The target is a molybdopterin oxidoreductase from the Terrabacteria group, possibly just one domain of it. The site spans several strands with accessible backbone and a loop bearing neighboring phenylalanines.

Target sequence: MGEGTPVLLQTIVEFEGKGFFNPQMLDLRYVVPANRTTGMLYFRAGSTISSLVNVSILRNGQVLRYFPVAADSAIHVSLAIVEEHPAGTVLDVCVAGEGSGLLILDLGYLEV

Starting minibinder, 73 residues: SSEEREAFVEAFLRLQARVQKFLENSKNKEKVKKLAKLKFKAQQKAVKFDELTEKEMKEIRKIMDEMEEILNQ

Predicted starting complex, target first:
């Protein structure tokens, strides 16, 4: 959407749930580079897990958004609210839930 | 109680997922707009599940009831 640089983070996670109050951090950290501002463009997920999982985006350690995914489902979220994250912002992903299986994640960011 | 909090969180997350599916599949622009706003509002209030007070859970539940009402219209 503009002149920015897209940044795509994609992974397949073998997830073993420990409950909704025991979220597990994924190795999917993104830090907004110096002299840049970043917006999140979309969040996509697919799950083979036979129960609900909650994928959370954390901004500087605090929950920014929840993206719960129903059992054996996929979601695609186009972000309706453009949130700008200044240089140095740390964006993390964590997952919580009871079940186990594969979780496929695809996150799009735009650096300007 | 711990059990009440766990039940609340599960209900909240299940509703969030139901609303998201509605947003992805519905052609009713008025409902989509209303539900998207309520979905976001509820999330902003529910940032730390283990620290939610009874007052905060009641506030979130009120938003959840409103979303359910719209889904059932």
């Amino acid at each position: 959407m503009g002149e920015g640089t897209p940044v795509l983070l994609q992974t397949i996670v073998e997830f073993e749930g420990k409950g909704f109050f025991n979220p597990q951090m994924l190795d999917l950290r993104y830090v907004v580079p110096a002299n840049r501002t970043t917006g999140m463009l979309y969040f996509r997920a697919g799950s083979t897990i036979s129960s609900l999982v909650n994928v959370s985006i954390l901004r500087n350690g605090q929950v920014l958004r929840y993206f719960p995914v129903a059992a054996d489902s996929a979601i695609h979220v186009s972000l309706a609210i453009v949130e700008e994250h200044p240089a140095g912002t740390v964006l993390d992903v964590c997952v919580a839930g009871e079940g186990s299986g594969l979780l496929i994640l695809d996150l799009g960011y735009l650096e300007v | 109680s711990s059990e009440e909090r766990e039940a609340f969180v599960e209900a909240f997350l299940r509703l969030q997922a139901r609303v998201q599916k509605f947003l992805e599949n519905s052609k009713n622009k008025e409902k989509v707009k209303k539900l998207a706003k309520l979905k976001f509002k509820a999330q902003q209030k529910a940032v730390k599940f283990d620290e939610l007070t009874e007052k905060e859970m009641k506030e979130i539940r009120k938003i959840m009831d409103e979303m359910e009402e719209i889904l059932n219209q």

The binder's first helix runs from the target's Phe20 and Phe21 past Pro68 to His76, while its second helix meets target Arg65 and Tyr66. All structures and binding effects here are computed, with no experimental test.

## Trial 1: Positions 6, 14 and 24

Mutating binder Glu6 to Val, Arg14 to Ala and Glu24 to Met has a negative predicted effect. The model finds no reliable pose. Met cannot reproduce Glu24's hydrogen bond to the target's His76 backbone, which may matter, though Glu6's contact with target Phe21 is also at stake.

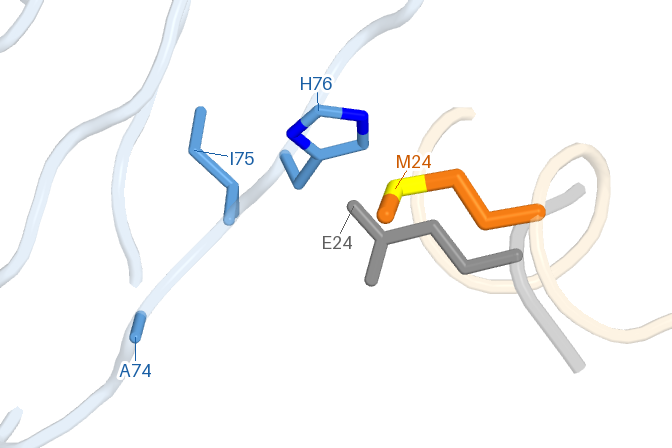
Glu24 to Met, with the old side chain gray, the new one orange, and target Ala74, Ile75 and His76 blue. Here and below, any dashes link polar atoms that lie close in one sampled model; some don't hold up in repeat predictions, and the text doesn't count them.

## Trial 2: Positions 5 and 6

Arg5 to Lys with Glu6 to Arg scores about level with the start, which stays. Lys5 only grazes target Phe21, while Arg6 rests against it as Glu did. Charge at position 6 may therefore matter little.

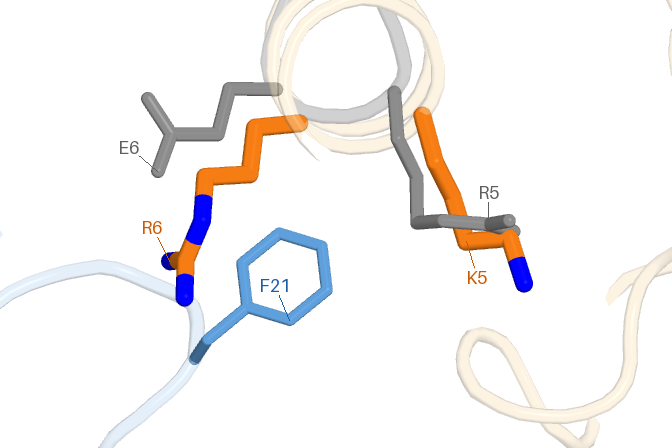
Arg5 to Lys and Glu6 to Arg beside target Phe21.

## Trial 3: Position 50

Asp50 to Gln leaves predicted binding about unchanged and is not kept. The longer loop residue now lies against target Phe21 and hydrogen bonds to its backbone. Meanwhile, binder Lys21 loses its bond to the target's Ala74 backbone, possibly offsetting the gain.

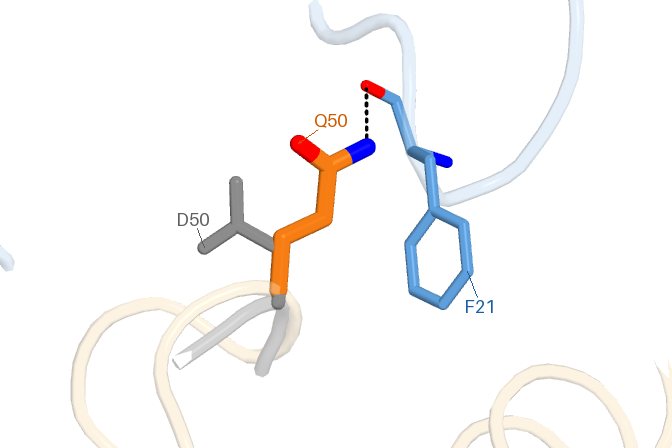
Asp50 to Gln beside target Phe21.

## Trial 4: Positions 14, 47 and 50

Arg14 to Leu, Val47 to Leu and Asp50 to Gln together are far superior by the score, giving the best design so far. Leu14 settles against target Leu52, which Arg only brushed. Leu47 keeps its backbone hydrogen bond to target Tyr66 and adds packing there, and Gln50 meets target Phe21. Binder Glu10 also reaches target Phe20, while binder Phe12 leaves Tyr66. Since Gln50 alone is neutral, the leucines' hydrophobic contacts probably contribute.

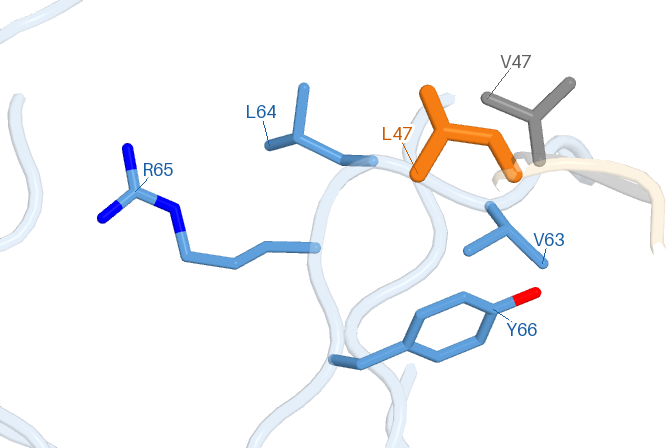
Val47 to Leu beside the target strand from Val63 to Tyr66.

## Trial 5: Positions 14, 46 and 50

With Leu14 to Glu, Ala46 to Tyr and Gln50 to Ala, the design is far less likely to bind, by the model. No dependable pose emerges. Plausible causes include a charge beside target Leu52, a bulky ring where the binder's backbone approaches target Tyr66, and less reach toward target Phe21.

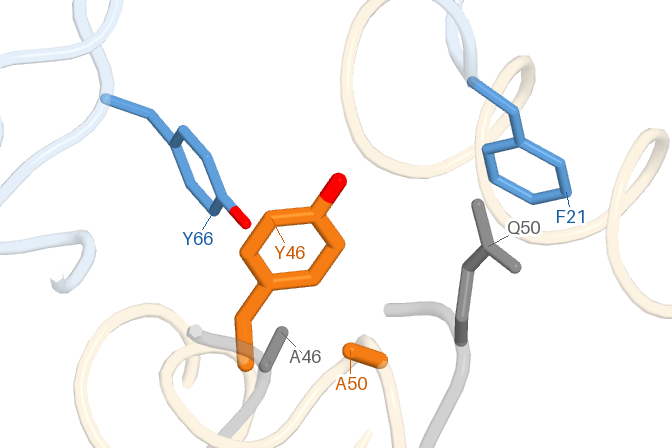
Ala46 to Tyr and Gln50 to Ala, overlaid on the earlier pose with target Phe21 and Tyr66.

## Trial 6: Positions 5, 17 and 50

The variant with Arg5 to Lys, Ala17 to Val and Gln50 to Pro is predicted to bind more weakly. Lys5 and Pro50 still touch target Phe21, Val17 still touches target Pro68, and binder Leu47 gains target Leu64. However, binder Lys21 and Glu24 lose their hydrogen bonds to the target backbone, perhaps because the larger Val17 shifts the helix.

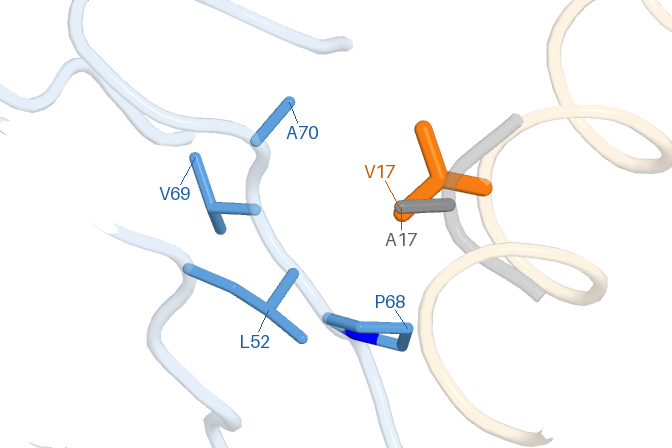
Ala17 to Val near target Leu52, Pro68, Val69 and Ala70.

## Trial 7: Positions 6 and 13

Glu6 to Trp plus Leu13 to Thr has a strongly negative predicted effect, and the binder's placement becomes uncertain. Leu13 normally nestles among target Phe20, Leu52, Asn54 and Pro68. Small, polar Thr probably fills that space poorly, although Trp6 could also crowd target Phe21.

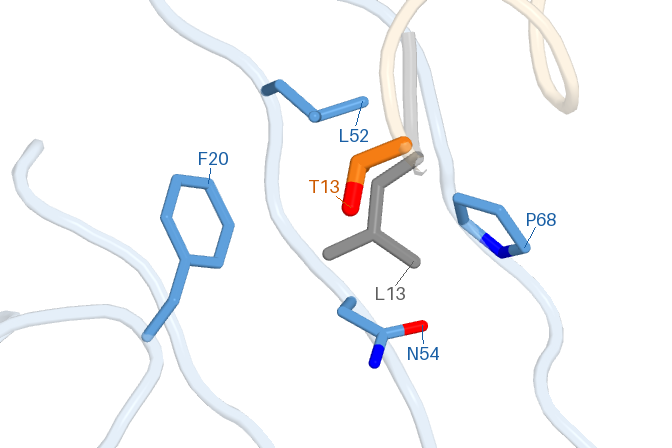
Leu13 to Thr, overlaid on the earlier pose with target Phe20, Leu52, Asn54 and Pro68.

## Trial 8: Position 47

Leu47 to Phe alone is far inferior by the score. Leu fits against target Tyr66, whereas Phe yields no trustworthy complex. Both are hydrophobic, so the likely problem is fitting a large, rigid ring while holding the binder's backbone within hydrogen bonding distance.

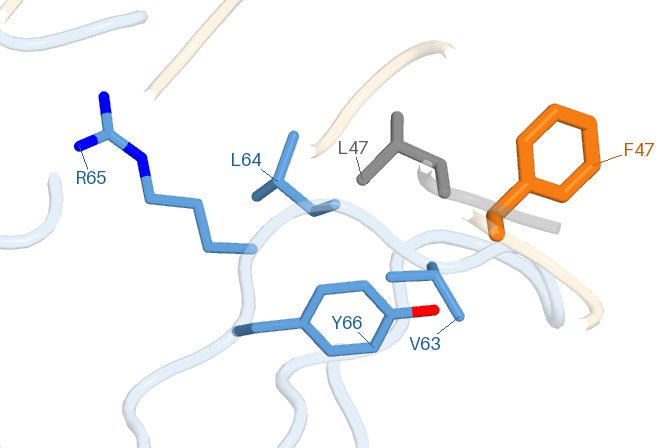
Leu47 to Phe beside target Val63 through Tyr66.

## Trial 9: Position 46

By the model, Ala46 to Arg makes binding far less likely. Ala46's backbone hydrogen bonds to target Tyr66, but with Arg the pose is unresolved. Together with the Tyr variant, this suggests that this spot on the second helix needs a small residue.

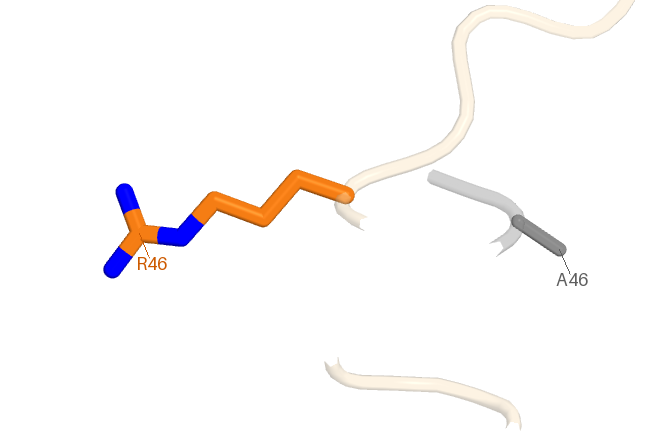
Ala46 to Arg, overlaid on the earlier pose, with no target residue near enough to draw.

## Trial 10: Positions 5, 47 and 48

Predicted binding is much weaker with Arg5 to Phe, Leu47 to Val and Lys48 to Met. The old residues contact target Phe21 and Tyr66, with Lys48 merely skimming target Gln62 and Tyr66. The new ones cannot be placed reliably. Val47 may sacrifice packing, but the starting design docks with it, so it is unlikely to explain everything.

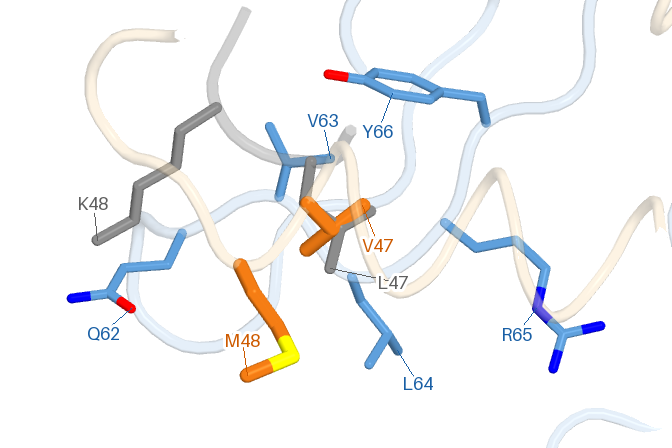
Leu47 to Val and Lys48 to Met, overlaid on the earlier pose with target Gln62 through Tyr66.

## Trial 11: Position 24

The predicted effect of Glu24 to Arg is strongly negative. Arg keeps a hydrogen bond to the target's His76 backbone and even adds packing there, while binder Lys21 loses its bond to target Ala74. That bond also disappears in the neutral trial 3, so the contacts do not explain so large a drop.

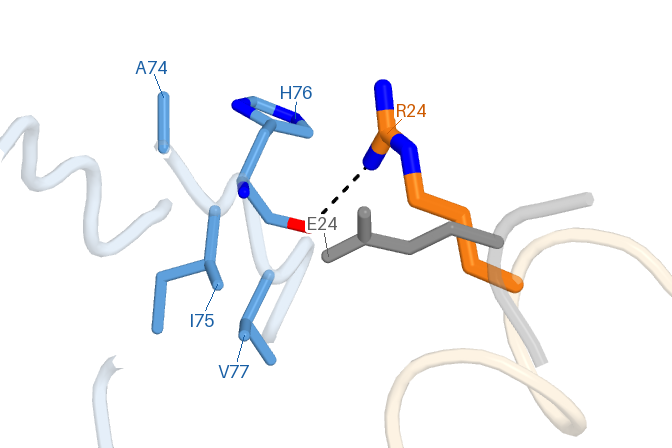
Glu24 to Arg beside target Ala74 through Val77.

## Trial 12: Positions 6, 13 and 47

Glu6 to Ala, Leu13 to Val and Leu47 to Ile give a far inferior score, with no convincing pose. Val and Ile branch close to the backbone and may not match leucine's fit at target Phe20 and Tyr66, respectively. Ala6 also offers target Phe21 less surface, so the cause cannot be isolated.

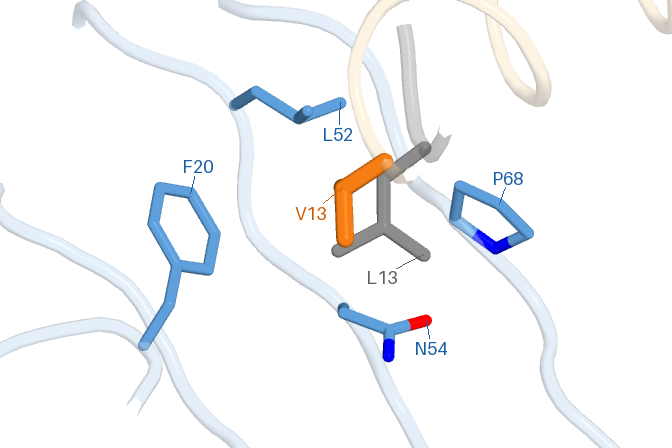
Leu13 to Val among target Phe20, Leu52, Asn54 and Pro68.

## Trial 13: Positions 5 and 49

With Arg5 to Lys and Phe49 to Met, the binder is predicted to bind more tightly and becomes the best design so far. Lys5 still meets target Phe21, and Met49 in the loop still bridges target Phe21 and Tyr66. Flexible Met may fit between those rings better, but neither mutation is tested alone.

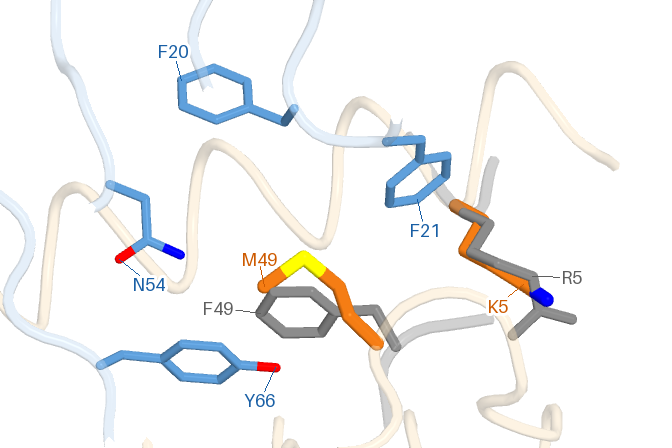
Phe49 to Met and Arg5 to Lys with target Phe20, Phe21, Asn54 and Tyr66.

## Trial 14: Position 10

Glu10 to Val has a positive predicted effect and is carried forward. Both residues touch target Phe20 from the first helix. Val presumably suits the ring better because it supplies nonpolar surface without drawing a carboxylate away from water.

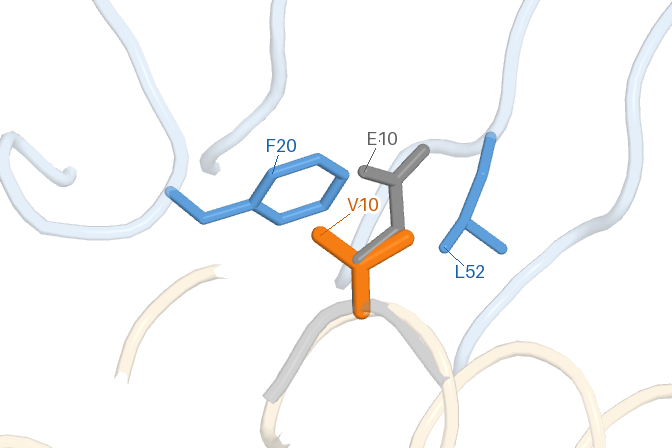
Glu10 to Val near target Phe20 and Leu52.

## Trial 15: Positions 2 and 24

Ser2 to Glu with Glu24 to Gln is inferior by the score. Glu2 gains contact with target Phe21, and Gln24 retains the hydrogen bond to the target's His76 backbone. These contacts leave the decline unexplained.

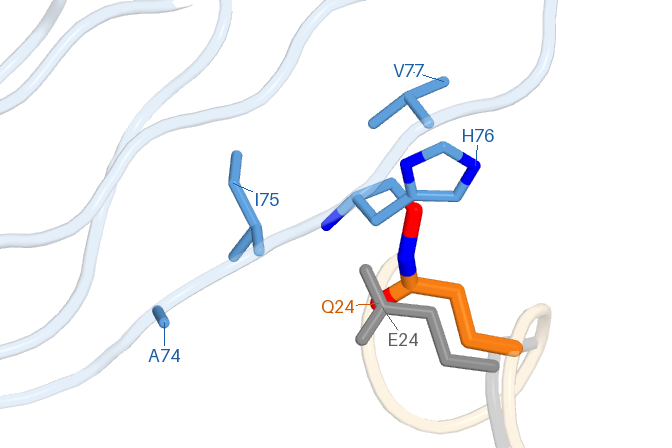
Glu24 to Gln beside target Ala74 through Val77.

## Trial 16: Positions 12, 14 and 43

Phe12 to Tyr, Leu14 to Lys and Gln43 to Glu make binding less likely, by the model. Tyr12 loses steady contact with target Tyr66, and Lys14 hardly reaches target Leu52. Glu43 forms a salt bridge with target Arg65 but gives up the bond to Tyr66's backbone, perhaps because it lacks Gln's donor group. Binder Lys39 now sits near the like-charged Arg65, and binder Gln16, Ala46 and Met49 lose contacts. The salt bridge apparently cannot compensate.

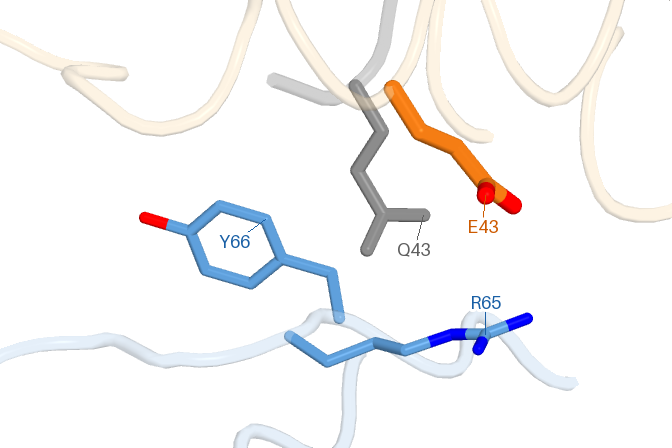
Gln43 to Glu beside target Arg65 and Tyr66.

## What this target wants

The overall best design comes from trial 14. It is far superior to the start by the score and has a confidently modeled interface. It carries Arg5 to Lys, Glu10 to Val, Arg14 to Leu, Val47 to Leu, Phe49 to Met and Asp50 to Gln.

Final sequence: SSEEKEAFVVAFLLLQARVQKFLENSKNKEKVKKLAKLKFKAQQKALKMQELTEKEMKEIRKIMDEMEEILNQ

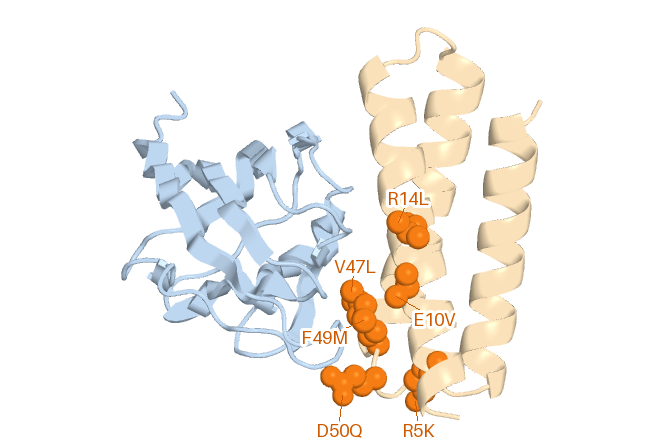
The final complex, with the target pale blue, the binder pale orange and mutated side chains as orange spheres.

The predictions favor aliphatic side chains over the target's hydrophobic surface: binder Val10 on Phe20, Leu13 between Phe20 and Pro68, Leu14 on Leu52, and Met49 between Phe21 and Tyr66. Binder Lys5, Glu6, Val9 and Gln50 surround target Phe21, while a small Ala46 and a flexible Leu47 present their backbone to target Tyr66. Polar binder residues Gln20, Glu24, Gln43 and Gln50 hydrogen bond to the target's backbone.

The clearest mutations to avoid, by the model, are Arg at binder positions 24 or 46 and Phe at 47. Combined mutations also argue, less directly, against shortening Leu13, placing a charge at 14, or replacing Gln43 with Glu.